Reading an antibody interface on a DUF2577 protein

A phenylalanine flanked by aspartates, in a loop of a DUF2577 domain-containing protein from Bacillaceae, marks the site studied here. The binder was an antibody Fv, numbered sequentially along VH and along VL. Every structure and outcome below was computed, and none was measured at the bench.

Target: MSRLEGNGASRFIQLMQQHGHNKDIDIIVGTITAAPPDIKLRLPGDNFDLDKDDVIVADKVAQELAEGDAVIVLIANNEQQYYIIDKAVTY

Starting design: VH: EVQLEESGGGLVTPGGSLRLSCAASGYDFLLFKHSWVRQTPEKRLEWVAFISKLSKSTSYPDTVKGRFTISRDDAKNTLYLQMSSLQSEDTAMYYCTRWDVTEGAYWGRGTTLTVSS VL: QAVVTQESALTTSPGETVTLTCRSSTGAVTDGDRANWVQEKPDHLFTGLIGAKRKRSAGVPVRFSGSLIGGKAALTITGAQTEDEAIYFCALKYDSPYVFGGGTKLTVL

Predicted complex (target, then binder):
Amino acid sequence: MSRLEGNGASRFIQLMQQHGHNKDIDIIVGTITAAPPDIKLRLPGDNFDLDKDDVIVADKVAQELAEGDAVIVLIANNEQQYYIIDKAVTY
Amino acid sequence: EVQLEESGGGLVTPGGSLRLSCAASGYDFLLFKHSWVRQTPEKRLEWVAFISKLSKSTSYPDTVKGRFTISRDDAKNTLYLQMSSLQSEDTAMYYCTRWDVTEGAYWGRGTTLTVSS
Amino acid sequence: QAVVTQESALTTSPGETVTLTCRSSTGAVTDGDRANWVQEKPDHLFTGLIGAKRKRSAGVPVRFSGSLIGGKAALTITGAQTEDEAIYFCALKYDSPYVFGGGTKLTVL
């Protein structure tokens, strides 16, 4: 069977090259610098805060956000959309 | 490709009303904030109405507050500007615009409003 | 209300570097003021060039760049071309949507 020599790994690499990347979405942790409704969000490396007109907040988490909270942020559509999906914690 | 197409401009007498429309295509209209911007005959650009993503909030400068109402129909990808109690100072080219924090804004070709006796 | 001020006119030549500025009446312009640059060409063709994160819009040539210089927002055209002859507006965001400057007419001779 001529498909056994490293072919599994080679096929996997080929599939990743063809199908395996989603370059449209990044995941980052940001900091709430002002609580809703006039929410402000600071992302690592930014020189200014995103405001309520820049972000979309998951409805359930919006009522729980306070200044200083770390949040999980999805960045989509060539950095045009910013979604705050939940608080972030580490242990 | 982002496209914005305004319509509904025309000639109106002082005190009259008019509704502008903007058909949007080439992007997820629901997910973007939009504004109406006007250019006066003196070539000044003025923001005149703002609407947030998902139609949550609107805002207006004092010069038009109470007379202009921005709205959006996300099912039809259409932005509106309802104008009433029009005055000669409202004569301008009106532009539909899409804004985000990253790139420069996208502009339509504009529609003309003339308010004249 | 804040006032945004730009040069009324500037002249340059093809291949030269030219810088347009945008000043705020409220103080030094910062990144938080979210400077935006817009080009107007005949007839009423408006094109957004650069947004608040200083990213060029799709199709905008790399010769256009945005910066902060001396407490002002700046648009630099490195190697100006004849098709760059246009009116350039800046806009700054305060607590409300944007306030526009009066525009700079750039002539390329």

Each design was built on the incumbent, the best so far, and compared with it.

The first design put arginine in place of VH Lys53, which hydrogen-bonded to target Gln81 and the Asp54 backbone and rested against Asp54 and Ile56. It was inferior by the score. Arginine kept the hydrogen bonds but lost the Asp54 packing, so its bulkier tip may have fitted less well.

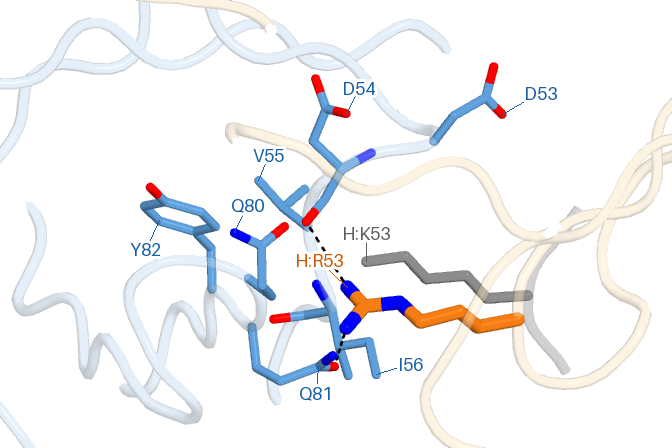
VH Lys53 to arginine near target Asp54, Ile56 and Gln81, with the old side chain gray, the new orange and the target blue. The close-ups each come from a single predicted structure, whose polar contacts are dashed; the text follows the consensus of the predictions, so the two can differ.

Next came glutamine in place of the same VH Lys53, with serine in place of VH Glu103, which grazed target Asn78 and Gln80. The score rated the pair inferior. Glutamine retained only the Ile56 contact, and the missing hydrogen bonds were a plausible cost.

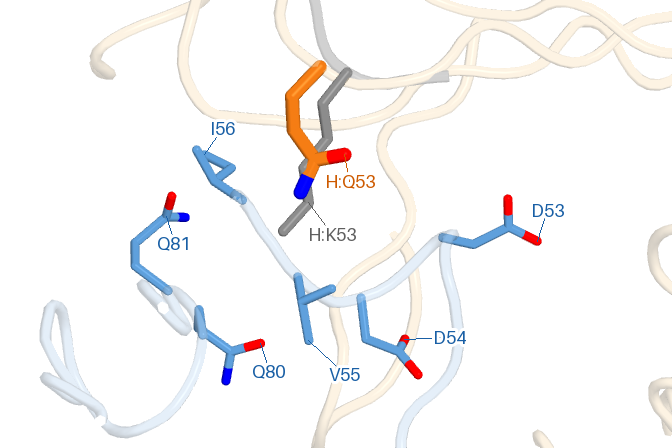
VH Lys53 to glutamine, near target Asp54, Ile56 and Gln81.

In CDR-H3, leucine went in place of VH Asp100, a hydrogen-bond partner of target Gln80, and asparagine in place of VH Val101, which nestled against target Phe48, Leu50, Asp54 and Tyr82. This design was inferior. Leucine merely leaned on Gln80, while asparagine left Phe48 and Leu50 and bonded to the Glu79 and Gln80 backbone. Those bonds probably did not repay the lost hydrophobic contact.

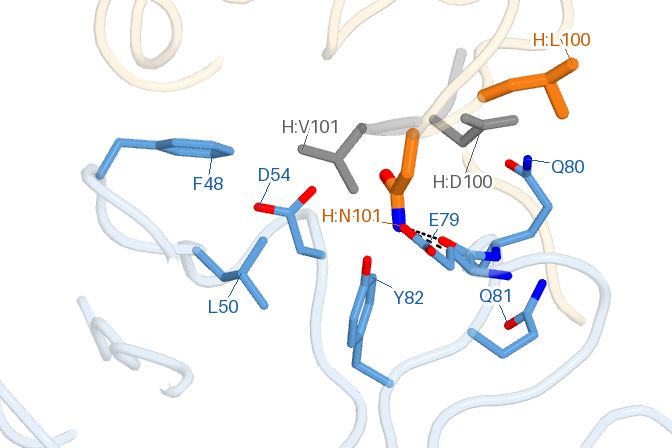
VH Val101 to asparagine and Asp100 to leucine, near target Phe48, Gln80 and Tyr82.

Another design had lysine in place of VH Thr102, which lay against target Glu79, and valine in place of VL Ala52, which brushed target Phe48. It proved inferior by the score. Lysine formed a salt bridge with Glu79 and valine met Phe48, but VH Val101 lost Phe48 and hydrogen bonds to target Gln80 and Tyr82 disappeared. The larger side chains may have displaced their neighbors.

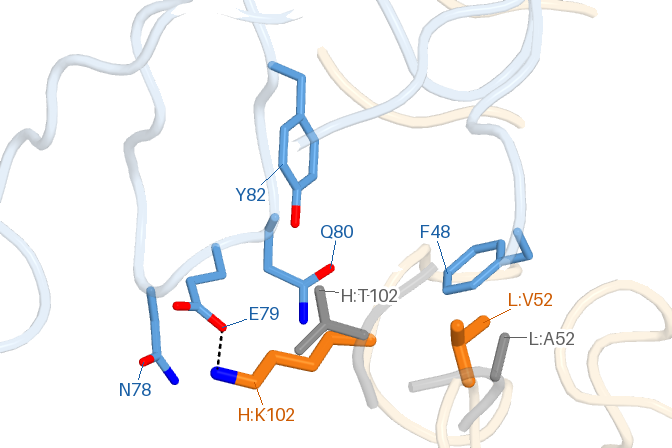
VH Thr102 to lysine and VL Ala52 to valine, near target Glu79 and Phe48.

Isoleucine in place of VH Phe50, which touched target Asp53, was paired with histidine in place of VL Arg34. That arginine lay on target Phe48, hydrogen-bonded to the Asp49 backbone and formed salt bridges with Asp51 and Asp54. The score was essentially unchanged, and the incumbent stayed. Isoleucine made no lasting contact, while histidine kept Phe48 and the backbone bond, suggesting that the salt bridges were dispensable here.

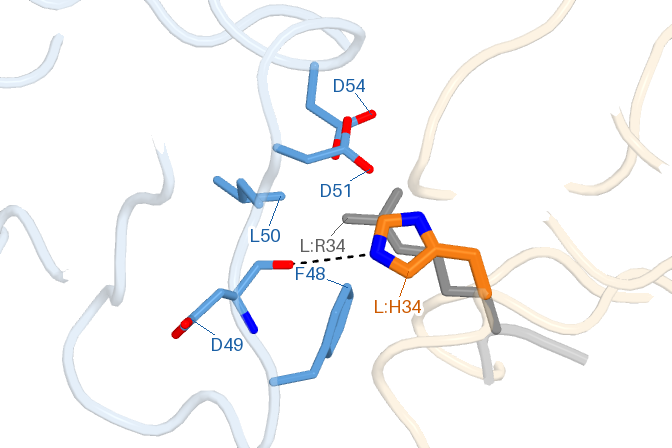
VL Arg34 to histidine, near target Phe48, Asp49 and Asp51.

Leucine in place of that VL Arg34 came with threonine in place of VH Phe32, which rested on target Gln80. The result was far inferior. No reliable binding arrangement was predicted, so there were no contacts to interpret, and neither edit could be singled out.

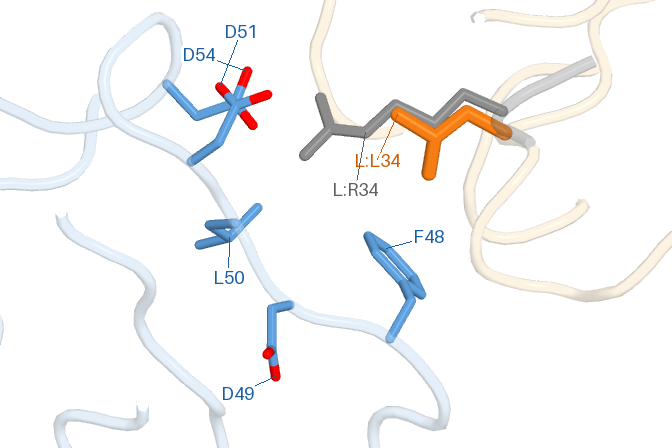
VL Arg34 to leucine, near target Phe48, Asp49 and Asp51.

Methionine in place of VL Arg34 was then tried alone, against the same phenylalanine and aspartates. By the score, it was inferior. Methionine kept only the Phe48 contact. Since histidine had also lacked the salt bridges, the hydrogen bond to the Asp49 backbone looked like the more telling loss.

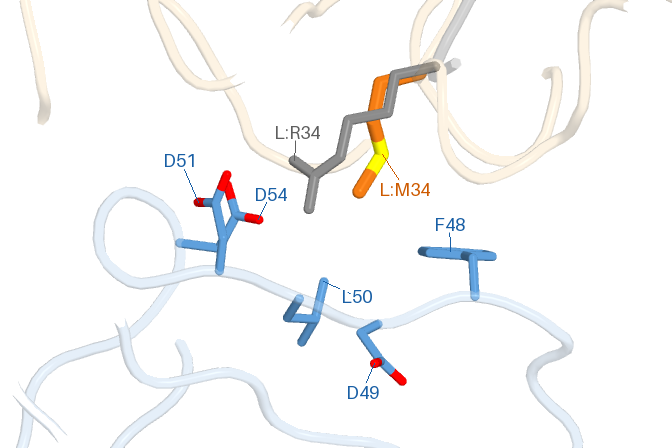
VL Arg34 to methionine, near target Phe48, Asp49 and Asp54.

Methionine in place of VL Gly32, which skimmed target Phe48, accompanied leucine in place of VL Lys53. This lysine formed a salt bridge with target Asp46, lay on Phe48 and hydrogen-bonded to Tyr82. The combination scored as inferior. Methionine reached Phe48 and Asp49, but leucine held nothing steadily, a loss that likely outweighed the gain.

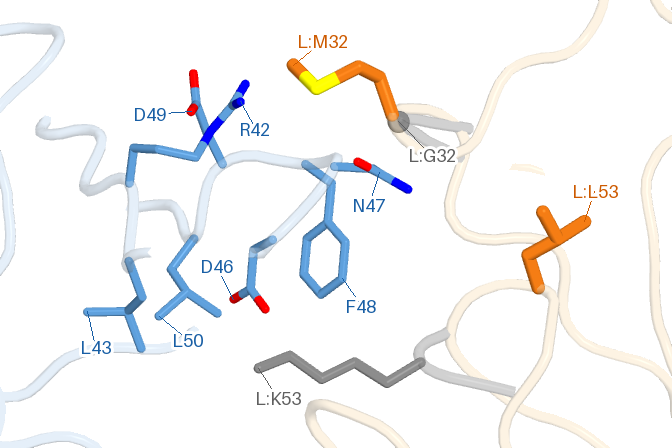
VL Gly32 to methionine and Lys53 to leucine, near target Asp46, Phe48 and Asp49.

Tyrosine in place of VL Lys53, the partner of target Asp46, Phe48 and Tyr82, was a single edit. It too was inferior. The ring settled against Phe48 and Leu50 but supplied neither the salt bridge nor the hydrogen bond, so packing alone seemed insufficient here.

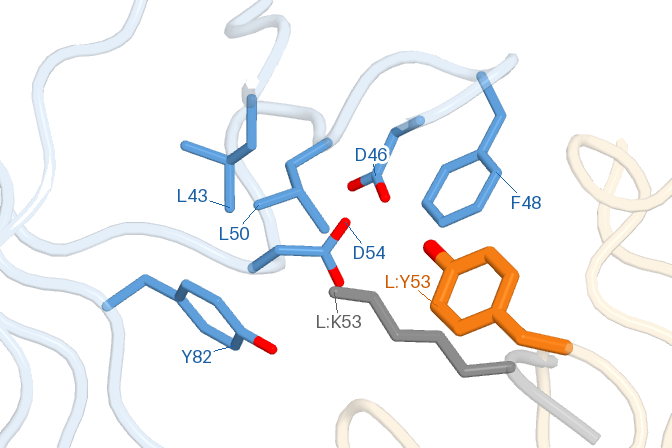
VL Lys53 to tyrosine, near target Asp46, Phe48 and Leu50.

The next design put glutamate in place of VL Gly32, at the edge of target Phe48, and arginine in place of VL Ser96, which had no stable contact. It was superior by the score and became the incumbent. Glutamate formed a salt bridge with target Arg42, lay on Phe48 and hydrogen-bonded to the Asp49 backbone, while arginine paired with Asp53. These gains apparently outweighed having glutamate near the like charge of Asp49 and arginine near target Lys52, though the credit could not be divided.

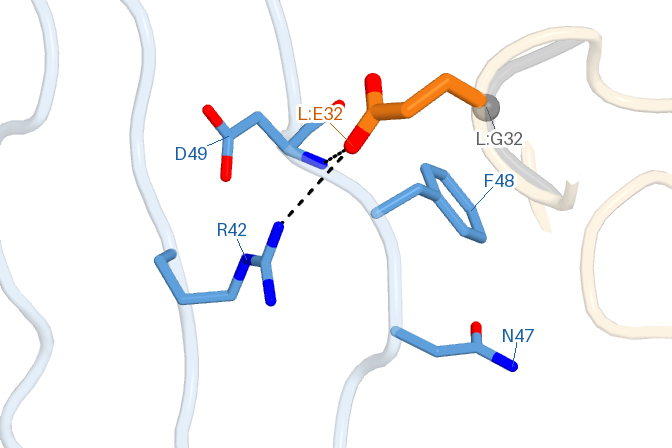
VL Gly32 to glutamate, near target Arg42, Phe48 and Asp49.

Both positions changed again, with isoleucine in place of VL Glu32 and tyrosine in place of VL Arg96, the partners of target Arg42 and Asp53. The outcome was inferior. Both newcomers only grazed the target, suggesting that removing like-charge neighbors was not worth losing the salt bridges.

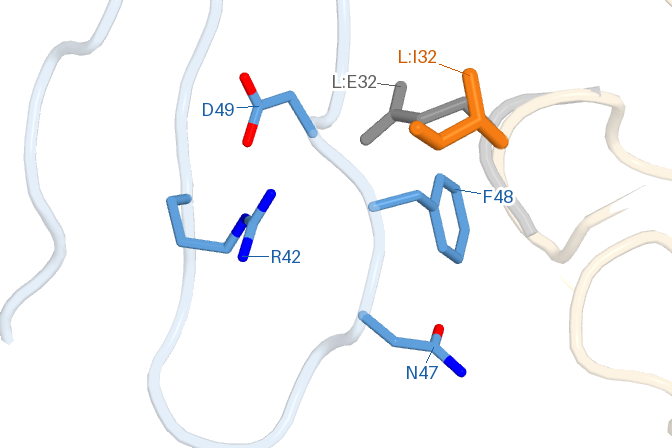
VL Glu32 to isoleucine, near target Arg42 and Phe48.

Proline went in place of VH Ala105, a CDR-H3 residue without steady target contact. The score was about level, and the edit was not kept. Proline also stayed clear of the target, and nearby VH residues gained hydrogen bonds to no evident benefit.

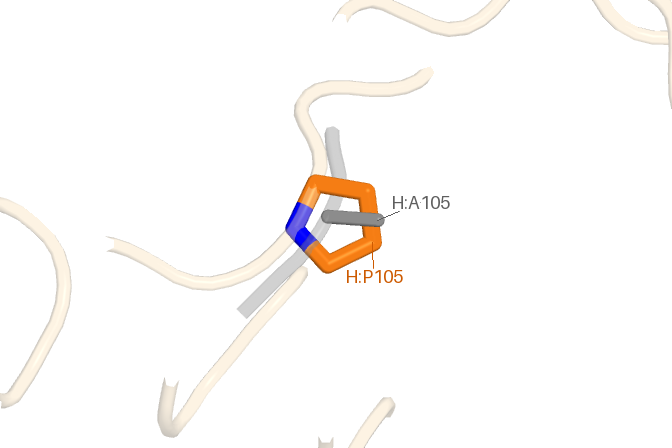
VH Ala105 to proline, with no target residue near enough to draw.

Glycine in place of VH Lys53 removed the side chain that met target Asp54, Ile56 and Gln81. The score judged it inferior. Glycine held no contact, and VH Val101 slipped off target Phe48 and Leu50, so the lysine may have helped position the wider interface.

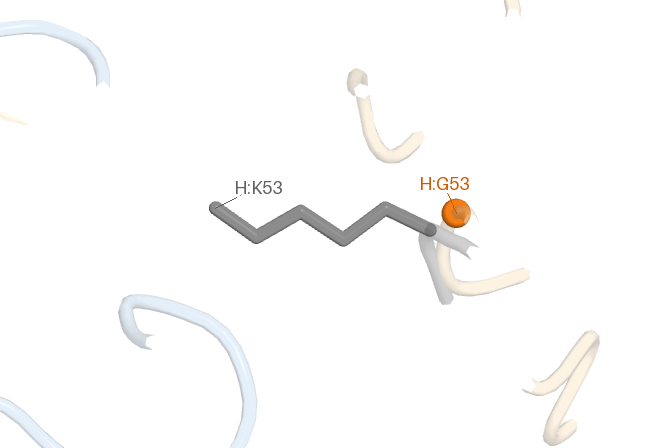
VH Lys53 to glycine, the old binder overlaid on the new pose, with no target residue near enough to draw.

Glycine also went in place of VL Pro97, a CDR-L3 residue that made no lasting contact. This design was superior and took over as incumbent. Glycine made none either, but VH Asp100 gained packing on target Gln80 and VH Thr102 bonded to the Glu79 backbone, while VL Lys93 lost its salt bridge to target Asp51. Added flexibility may have helped, but the contacts did not explain it, since the Ala105 edit had brought the same gains without benefit.

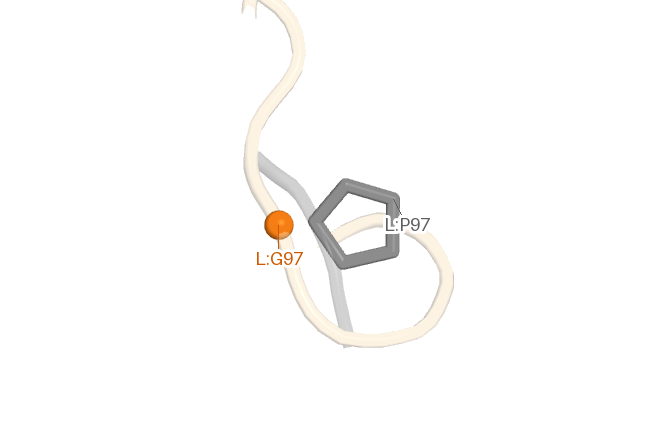
VL Pro97 to glycine, with no target residue near enough to draw.

Arginine in place of VH Ser52 was combined with tyrosine in place of VH Arg98, residues that had just brushed target Asp53 and Gln80, respectively. By the score, this was far inferior. The new arginine paired with Asp53 and tyrosine made no steady contact, while VL Arg96 lost its Asp53 salt bridge and VH Lys33 its bridge to target Asp54. The arginines may have competed, or removing Arg98 may have unsettled CDR-H3.

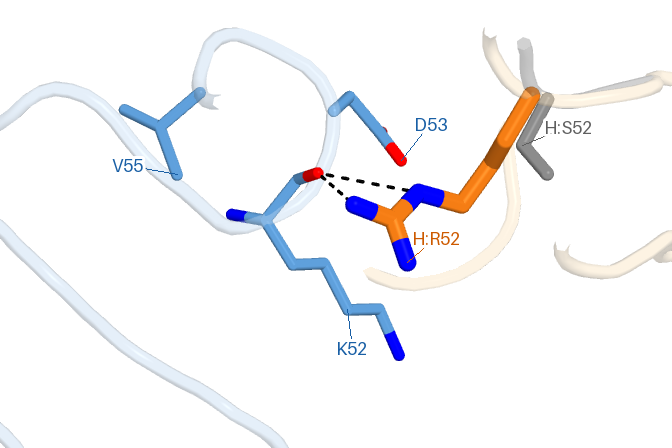
VH Ser52 to arginine, near target Lys52 and Asp53.

Tyrosine went in place of VH Phe32, whose ring rested on target Gln80. The score hardly moved, and the incumbent remained. Tyrosine added a hydrogen bond to Gln80, perhaps offset by lost CDR-H3 contacts with target Leu50 and Glu79.

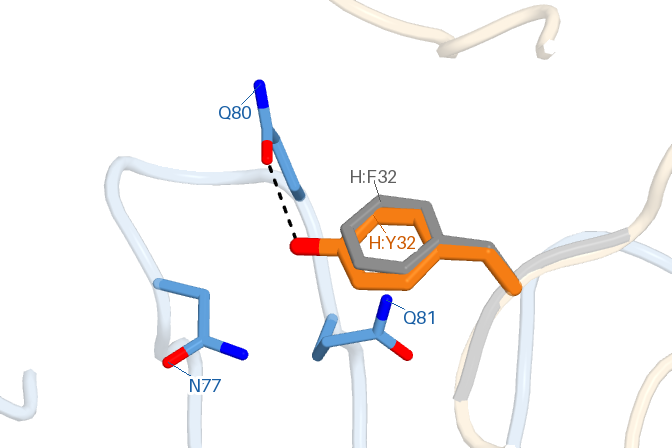
VH Phe32 to tyrosine, near target Gln80 and Gln81.

The same swap, tyrosine in place of VH Phe50, was made against target Asp53. It came out inferior by the score. The ring kept its contact and gained a hydrogen bond to Asp53, so the contacts left this result unexplained.

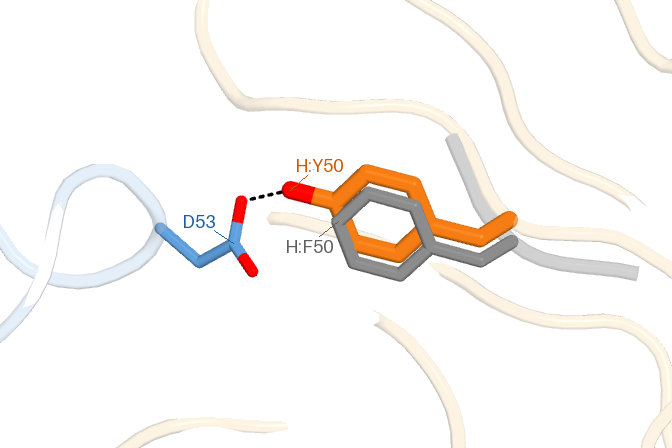
VH Phe50 to tyrosine, beside target Asp53.

Tyrosine in place of VL Asp31, which hydrogen-bonded to target Asn47 and touched Phe48, came with leucine in place of VL Glu32, the partner of target Arg42, Phe48 and Asp49. The design was inferior. Both still met Phe48, but the hydrogen bonds and salt bridge vanished, which probably accounted for the decline.

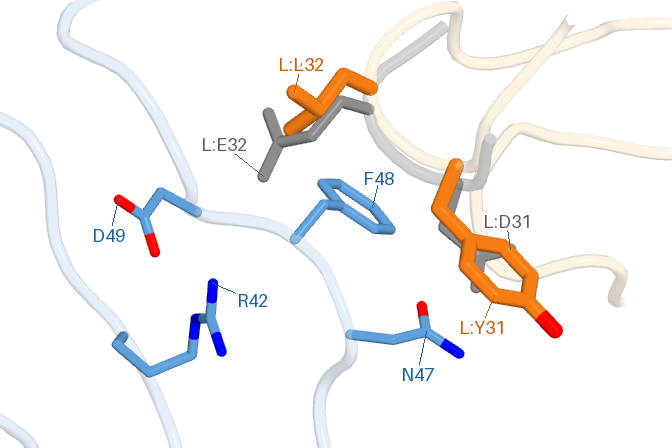
VL Asp31 to tyrosine and Glu32 to leucine, near target Arg42, Asn47 and Phe48.

The best design overall carried Glu32, Arg96 and Gly97 in VL, with VH unchanged. It was far superior to the start by the score, with a confidently predicted interface.

Final design: VH: EVQLEESGGGLVTPGGSLRLSCAASGYDFLLFKHSWVRQTPEKRLEWVAFISKLSKSTSYPDTVKGRFTISRDDAKNTLYLQMSSLQSEDTAMYYCTRWDVTEGAYWGRGTTLTVSS VL: QAVVTQESALTTSPGETVTLTCRSSTGAVTDEDRANWVQEKPDHLFTGLIGAKRKRSAGVPVRFSGSLIGGKAALTITGAQTEDEAIYFCALKYDRGYVFGGGTKLTVL

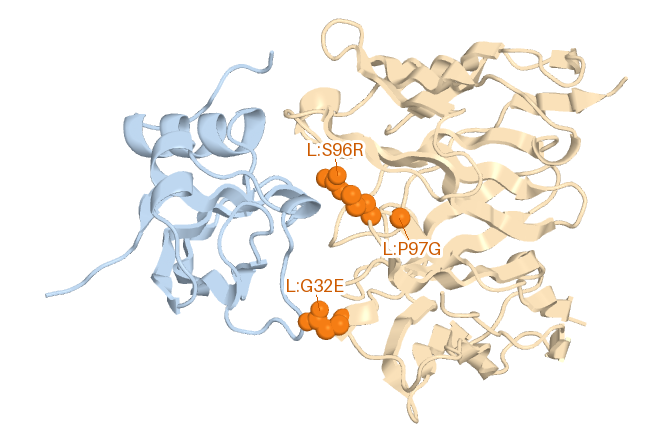
The final complex, target pale blue and binder pale orange, with side chains that differ from the start as orange spheres.

The predictions favored surrounding target Phe48 with side chains that both pack and make polar bonds: acids at VL 31 and 32 for Asn47 and Arg42, a hydrogen-bond donor at VL 34 for the Asp49 backbone, and lysine at VL 53 for Asp46 and Tyr82. They also favored a small hydrophobic residue at VH 101 against Phe48 and Leu50, lysine at VH 53 for the Asp54 backbone, an aromatic ring at VH 32 on Gln80, arginine at VL 96 for Asp53 and glycine beside it. They argued against trading the polar residues around Phe48 for hydrophobic bulk, and against trusting a new hydrogen bond or salt bridge without checking what it displaces.